Interviewer: What is the target here, and what is being fitted to it?

Designer: The target is an Imm33 domain-containing immunity protein from the bacterium Chitinimonas sp. BJB300, possibly just one domain of it. The binder is a nanobody, a single antibody domain that makes contact mainly through three loops, CDR1 to CDR3. Everything said here about structure or binding is a computed prediction, and nothing has been measured.

Interviewer: These are the starting sequences, each numbered straight along the chain.
Target: MKHYRLEKNHIRPLAEGHGLAMVSDMVTVEGYTVAYMYRDEPEDADDSGWRFFAGNESDAYIDNAKNFSLLDVNVIANYDETIIPLLDSPVGSAFDKGEEGETFYDVSE
Starting binder: QVQLVESGGGLVQPGRSLRLSCAASGYIFKYDRMAWYRQAPGKQRELVASILSAAFINYADSVKGRFTISRDNGKNTVYLQMNSLKPEDTAVYYCNVPALPYWGQGTQVTVSS

Computed backbone of the complex, before any changes:
Amino acid sequence: MKHYRLEKNHIRPLAEGHGLAMVSDMVTVEGYTVAYMYRDEPEDADDSGWRFFAGNESDAYIDNAKNFSLLDVNVIANYDETIIPLLDSPVGSAFDKGEEGETFYDVSE
Amino acid sequence: QVQLVESGGGLVQPGRSLRLSCAASGYIFKYDRMAWYRQAPGKQRELVASILSAAFINYADSVKGRFTISRDNGKNTVYLQMNSLKPEDTAVYYCNVPALPYWGQGTQVTVSS
């Protein structure tokens, strides 16, 4: 059972309409900001294709699907608003904040 | 710089199996996916499968249920287990890191009677 840091009534409409995304529990449970995000092919019509990571996950952590949640992109934007300008980027896009912490750089190329 | 070397291709009869390997030299960022593509003569290169980890895998519809991608984090290697091979699987198979411009030379897979 996961204890998300933001209660449902604290989620504001910041980025509605994108669909669902996979997000690391390091973001939604442990409170780290998103440091890496990429857009994969959607699994189905509800999937935006976005996958979000805190950047501190170990290899073993990433291998365990229980460490991730499928949540609406809007919910994830409430945890880190810096993702919002990038959400319309095409499938295949990837962005990394690096060690600087607040600015995403395009690393898809 | 990363170099990718594919191996494991060959000539096989329909219904048989092959296992492809792709060894990477150099550093692969842990969030970068590794992927198998294939290109048949006269056709565009197409994605076959991609993997970030066991929790993040995609397959092309044409290979679902027959092919399995896996990744060995310790060996910097990605595998493609190809079962129930069909003549339409005939192609050169390439390993790639989609976020990077590096491609190997490919390994030929031929499925023929």
């Amino acid at each position: 059972m996961k204890h998300y840091r933001l209660e449902k009534n604290h989620i504001r409409p910041l980025a509605e309409g994108h669909g669902l995304a996979m997000v690391s529990d390091m973001v939604t449970v442990e409170g780290y900001t998103v440091a890496y995000m990429y857009r994969d092919e959607p699994e189905d019509a509800d999937d935006s294709g976005w996958r979000f990571f805190a950047g501190n996950e170990s290899d073993a952590y990433i291998d365990n699907a229980k460490n991730f949640s499928l949540l609406d992109v809007n919910v994830i934007a409430n945890y880190d608003e810096t993702i919002i300008p990038l959400l319309d980027s095409p499938v295949g896009s990837a962005f990394d904040k690096g060690e600087e912490g607040e600015t995403f750089y395009d690393v898809s190329e | 710089q990363v170099q990718l070397v594919e191996s494991g291709g060959g000539l096989v009869q329909p219904g048989r199996s092959l296992r492809l390997s792709c060894a990477a030299s150099g550093y692969i960022f842990k969030y970068d996916r590794m992927a198998w593509y294939r290109q048949a003569p006269g056709k565009q290169r197409e994605l076959v499968a991609s993997i970030l980890s066991a929790a993040f895998i995609n397959y092309a519809d044409s290979v679902k249920g027959r092919f399995t991608i896996s990744r060995d984090n310790g060996k910097n290697t990605v595998y493609l287990q190809m079962n129930s091979l069909k003549p339409e699987d005939t192609a050169v198979y390439y390993c790639n890191v989609p976020a990077l411009p590096y491609w190997g030379q490919g390994t030929q897979v031929t499925v023929s009677s």

Interviewer: What does the site look like?

Designer: It mixes grease and negative charge. Strands present the target's Tyr36, Tyr38 and Phe53, with Ile62 nearby, while Asp40, Glu57 and Asp63 supply acid. In the starting model, CDR1 and CDR2 make the listed contacts. This design is the first incumbent, and each trial is compared with whichever design is then the best.

Interviewer: The first trial is Y31H, in CDR1. Does it reduce how well the binder is predicted to hold the target?

Designer: Yes, the predicted hold is greatly reduced, and the incumbent stays. Tyr31 packs against the target's Tyr36, Phe53, Gly55 and Ile62, and its side chain hydrogen-bonds to Glu57. With His31 the model finds no reliable pose. Probably the smaller, more polar ring cannot replace both roles.

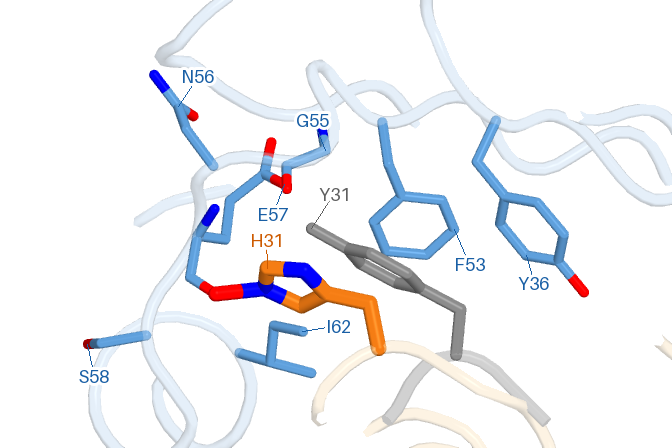
Close-up of Y31H, old side chain gray, new one orange and target residues blue, including Tyr36, Phe53, Glu57 and Ile62. Dashes in these pictures mark polar contacts in a single prediction; the text follows the consensus of the predictions, so the two can differ.

Interviewer: Next is F29I, also in CDR1. Can it be regarded as beneficial for predicted engagement?

Designer: No, it is strongly detrimental in the predictions, so Phe29 stays. Phe29 packs on the target's Tyr36; with Ile29 no dependable pose emerges. Isoleucine is greasy too, so lost greasiness is not the answer, and the contacts do not explain so large a drop.

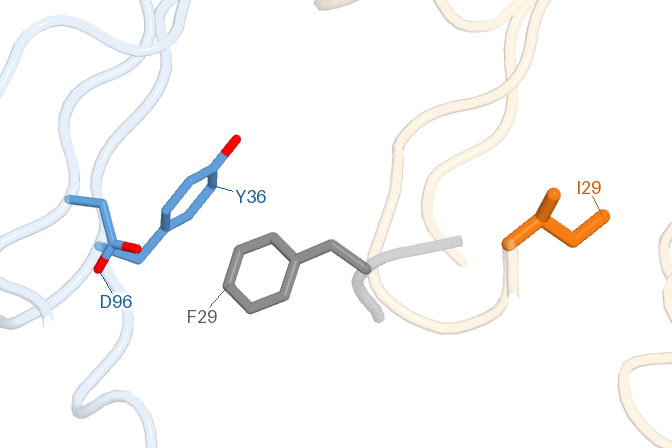
Close-up of F29I, laid onto the earlier design's pose, with the target's Tyr36 and Asp96.

Interviewer: The third trial pairs R33L in CDR1 with S53R in CDR2. Is complex formation predicted to be favoured or disfavoured?

Designer: Heavily disfavoured, and both mutations are dropped. Arg33 forms a salt bridge with the target's Asp40, while Ser53 hydrogen-bonds to the backbone of Ile62 and packs on Ile62 and Asp63. The new model gives no pose to trust. Leucine has no charge to offer Asp40, which may contribute, but the trial cannot divide the blame.

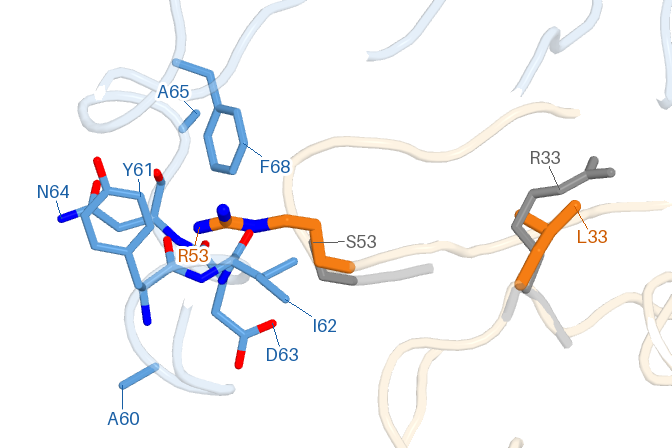
Close-up of S53R and R33L, laid onto the earlier design's pose, with target residues including Ile62, Asp63 and Ala65.

Interviewer: Now L100P, in CDR3. Does it reduce the predicted hold?

Designer: No, the hold becomes much firmer in the predictions, and L100P joins the incumbent. Leu100 has no steady contact, whereas Pro100 packs on the target's Val107. The whole pose shifts: Lys30 gains a salt bridge with Asp59 and the backbone of Tyr31 bonds to Tyr38, though Arg33 and Leu52 lose their packing on Tyr38. Proline's stiffness may help steady the loop.

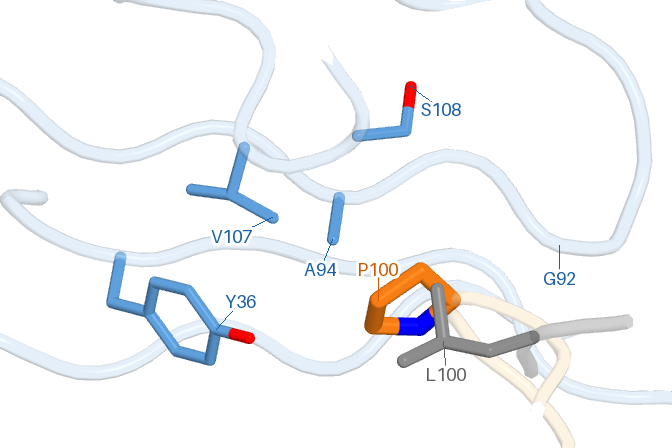
Close-up of L100P, with the old binder laid onto the new pose and target residues including Val107 and Ser108.

Interviewer: On that new incumbent, D32N in CDR1 comes with L52I in CDR2. Are they beneficial for predicted engagement?

Designer: Yes, the pair is beneficial in the predictions, and both are carried forward. Asn32 keeps the hydrogen bond Asp32 made to the target's Tyr36, though not its packing there. Ile52 makes only marginal contact with Met22 and Tyr38, where Leu52 packed on Met22. One plausible reason is that asparagine sheds a negative charge at an acidic site, but the two mutations are not separated.

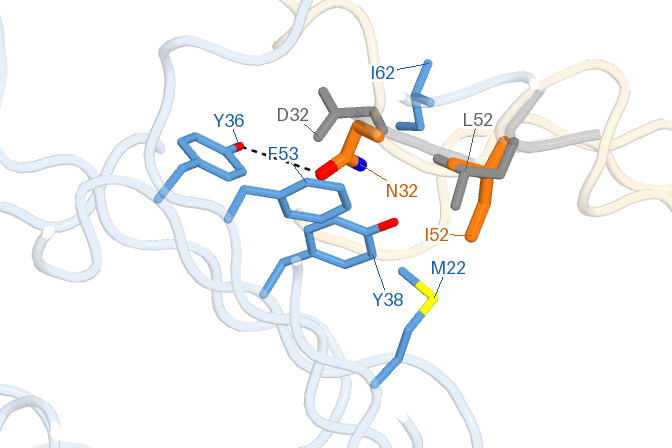
Close-up of D32N and L52I, with the target's Met22, Tyr36, Tyr38, Phe53 and Ile62.

Interviewer: Then R33L returns, this time with A54G in CDR2. Is the complex predicted to be favoured or disfavoured?

Designer: Disfavoured by a wide margin, so the incumbent stands. Arg33 now has salt bridges with both Asp40 and Glu43 of the target, despite lying near the like-charged Arg51. Ala54 packs on Asp63 and bonds to it through its backbone. No reliable pose survives. Losing the positive charge is a likely factor, though A54G may share the blame.

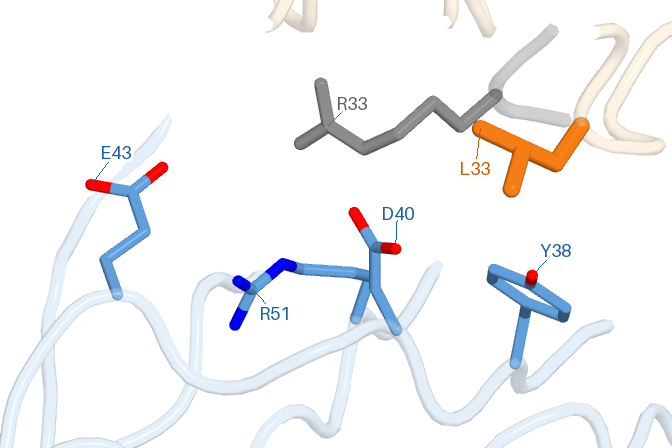
Close-up of R33L, with the target's Tyr38, Asp40, Glu43 and Arg51.

Interviewer: What about S53N in CDR2 with P98L in CDR3? Do they reduce the predicted hold?

Designer: Yes, the hold is predicted to weaken, and neither is kept. Asn53 retains the bond to the backbone of the target's Ile62 but loses the packing on Ile62 and Asp63. Leu98 packs on Asp40, Glu41 and Val91, where Pro98 made only slight contact. Meanwhile Lys30 loses its salt bridge with Asp59. Leucine is perhaps a poor partner for acids, but the trial does not isolate it.

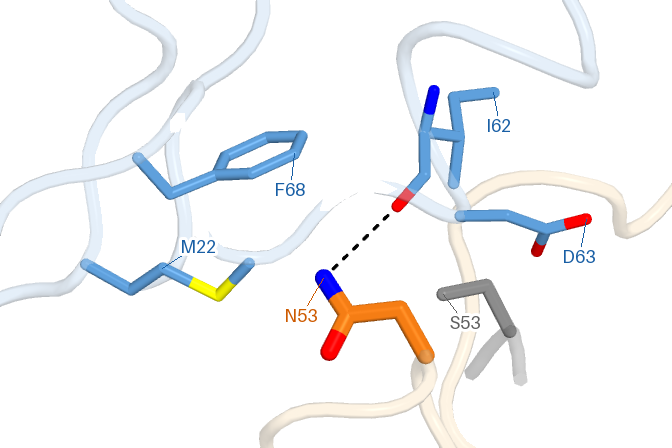
Close-up of S53N, with the target's Met22, Ile62, Asp63 and Phe68.

Interviewer: The next trial is N32D in CDR1 with A99S in CDR3. Can that be beneficial for predicted engagement?

Designer: No, it is severely detrimental in the predictions, and Asn32 and Ala99 remain. Asp32 still bonds to the target's Tyr36. Ser99 gives up Tyr38 and Gly92 for Ser108, and Pro100 no longer packs on Val107. The restored negative charge may be unwelcome, but A99S changes at the same time.

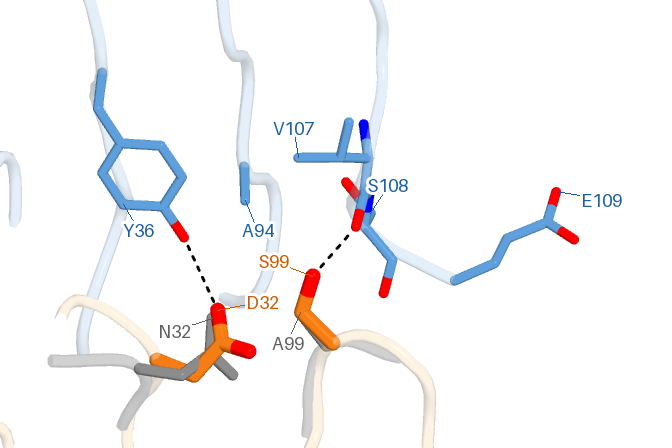
Close-up of A99S and N32D, with the old binder laid onto the new pose and target residues including Tyr36, Val107 and Ser108.

Interviewer: Then A55F in CDR2 and P100H in CDR3. Is complex formation favoured or disfavoured?

Designer: Strongly disfavoured, according to the model, and the incumbent is unchanged. Ala55 packs on the target's Asp63, Asn64 and Ala65, and Pro100 on Val107 and Ser108. With both replaced, the pose cannot be trusted. Phenylalanine may be too bulky for alanine's place, yet P100H could be equally responsible.

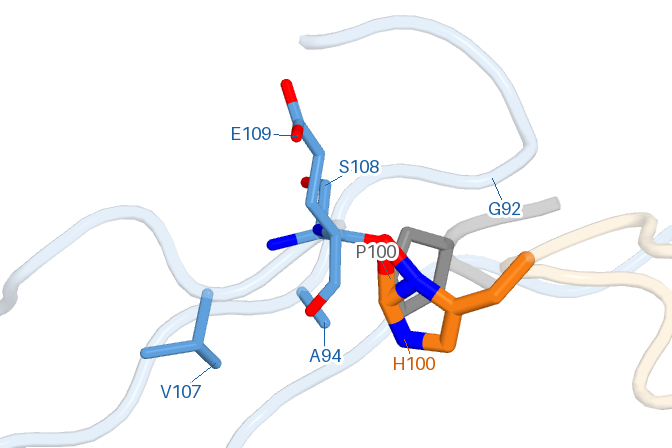
Close-up of P100H, with target residues including Gly92, Val107 and Ser108.

Interviewer: S53R comes back, now with Y27L in CDR1. Does the pair reduce the predicted hold?

Designer: Yes, the hold is predicted to fall sharply, and both are discarded. Leu27 cannot make the hydrogen bond Tyr27 has with the target's Asp96. Arg53 still packs on Ile62 and Asp63 but loses the bond to Ile62's backbone. Lys30's salt bridge with Asp59 goes too. Lost polar contacts fit the result, without showing which mutation matters more.

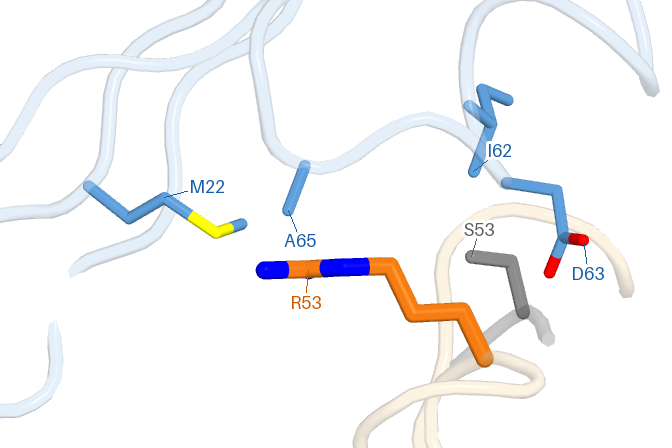
Close-up of S53R, with the target's Met22, Ile62, Asp63 and Ala65.

Interviewer: P100Y is tried alone in CDR3. Is it beneficial for predicted engagement?

Designer: No, it is highly detrimental in the predictions, so Pro100 stays. That proline packs on the target's Val107 and Ser108, while Tyr100 yields no convincing pose. Tyrosine is larger and lacks proline's rigidity, and either could be the cause.

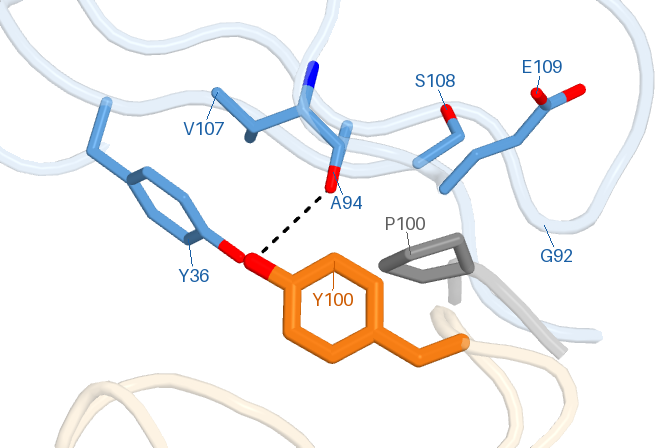
Close-up of P100Y, with target residues including Tyr36, Val107 and Ser108.

Interviewer: F29I reappears, joined by Y31D in CDR1. Is the complex predicted to be favoured or disfavoured?

Designer: Markedly disfavoured, and the incumbent holds its place. Phe29 packs on the target's Tyr36; Tyr31 packs on Phe53, Glu57 and Ile62. The replacements leave no pose worth interpreting. Asp31 would put a negative charge where Glu57 already sits, a likely handicap, although F29I also fails alone.

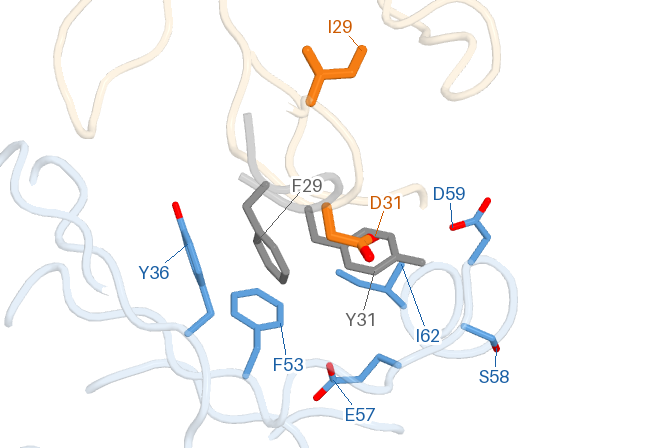
Close-up of Y31D and F29I, laid onto the earlier design's pose, with target residues including Tyr36, Phe53 and Glu57.

Interviewer: F29I once more, with N32I beside it. Do they reduce the predicted hold?

Designer: Yes, the predicted hold drops steeply, and neither is adopted. Ile29 has no steady contact. Ile32 packs on the target's Tyr38 but cannot make Asn32's hydrogen bond to Tyr36. Tyr31 also loses its packing on Glu57. The missing polar group may matter, but F29I clouds the reading.

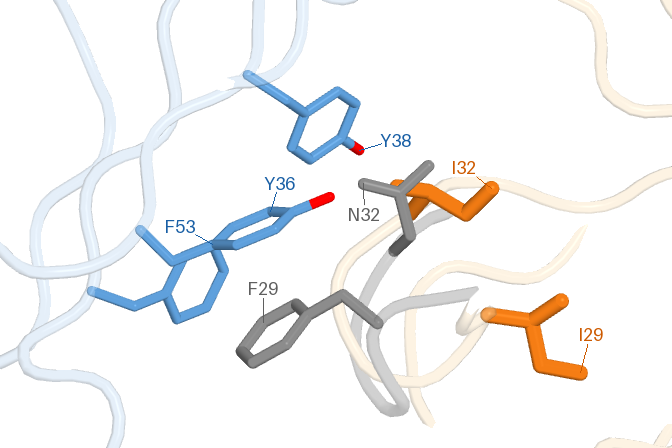
Close-up of N32I and F29I, with the target's Tyr36, Tyr38 and Phe53.

Interviewer: In CDR2, I52P is tested alone. Can it be regarded as beneficial?

Designer: No, the predictions make it very detrimental, and Ile52 is retained. Ile52 itself has only marginal contact with the target's Met22 and Tyr38, and Pro52 just grazes Ile62. But the pose moves: Phe29 leaves Tyr36, Lys30 loses Asp59, and the binder's Asp72 ends up near that same acid. Proline's rigid backbone may not suit this loop position.

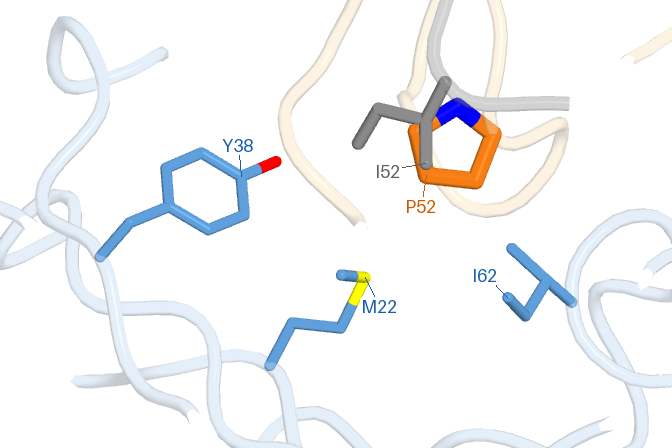
Close-up of I52P, with the target's Met22, Tyr38 and Ile62.

Interviewer: Next, F29N in CDR1 with P98R in CDR3. Is complex formation favoured or disfavoured?

Designer: Favoured, by the predictions, and both mutations enter the incumbent. Asn29 still packs on the target's Tyr36. Arg98 forms a salt bridge with Asp40 and packs on Glu41, where Pro98 made little contact. The hydrogen bonds from Tyr27 to Asp96 and Asn32 to Tyr36 are lost. The new charge pairing probably helps, but F29N's share is unknown.

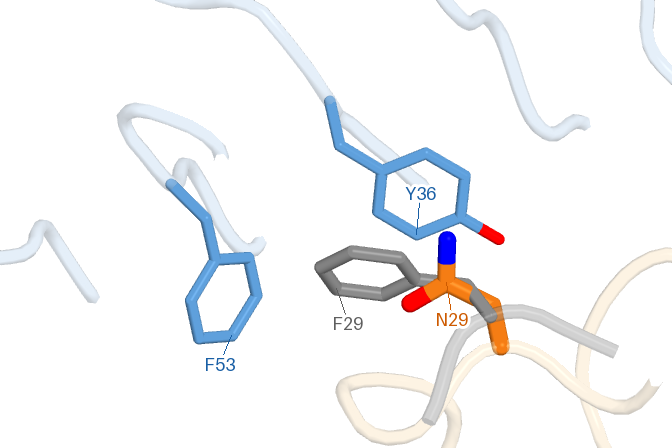
Close-up of F29N, with the target's Tyr36 and Phe53.

Interviewer: And A55M in CDR2 with A99N in CDR3? Do they reduce the predicted hold?

Designer: Yes, very much so in the predictions, and the incumbent remains. Ala55 packs on the target's Asp63, Asn64 and Ala65, and Ala99 on Tyr38 and Gly92. The larger replacements give no dependable pose. Crowding is a reasonable suspicion, but the trial does not say at which position.

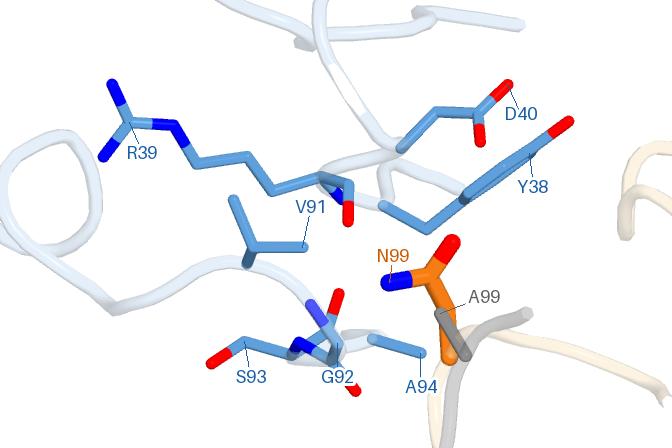
Close-up of A99N, laid onto the earlier design's pose, with target residues including Tyr38, Asp40 and Gly92.

Interviewer: Which design is best overall, then?

Designer: The one carrying F29N, D32N, L52I, P98R and L100P, predicted to be far better than the start.
Best design: QVQLVESGGGLVQPGRSLRLSCAASGYINKYNRMAWYRQAPGKQRELVASIISAAFINYADSVKGRFTISRDNGKNTVYLQMNSLKPEDTAVYYCNVRAPPYWGQGTQVTVSS

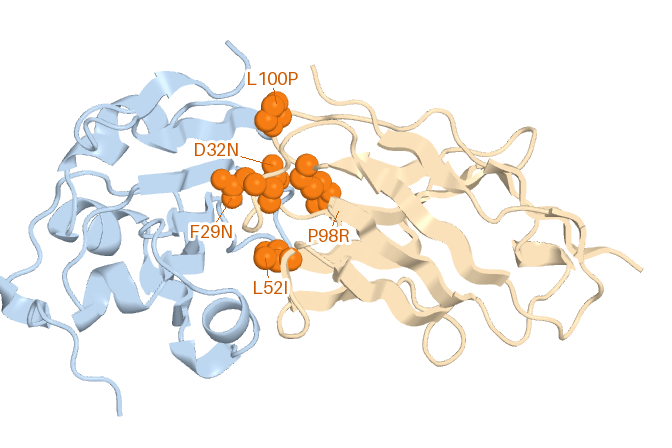
The whole final complex, target pale blue and binder pale orange, with the side chains that differ from the start as orange spheres.

Interviewer: What does this target want from a binder?

Designer: The predictions favor positive charge facing its acids: Arg33 toward Asp40 and Glu43, Arg98 toward Asp40, and Lys30 toward Asp59. Replacing Arg33 with leucine fails twice, though always with a partner mutation. Position 31 wants tyrosine, which combines a broad ring with a hydrogen-bonding group; histidine fails alone, and aspartate fails alongside F29I.

Position 100 favors proline against Val107 and Ser108. Leucine is much poorer there, tyrosine fails alone, and histidine fails in company. Proline is no general remedy, since at position 52 it does badly and isoleucine serves better. At position 29, isoleucine is the one to avoid, while asparagine is acceptable beside P98R.

The rest is less certain, because those mutations came in pairs. Small residues look safest at 55 and 99, serine at 53, and asparagine at 32. The broad advice is to match the acids with positive charge, keep Tyr31 against the greasy patch, and avoid bulk where alanine already fits.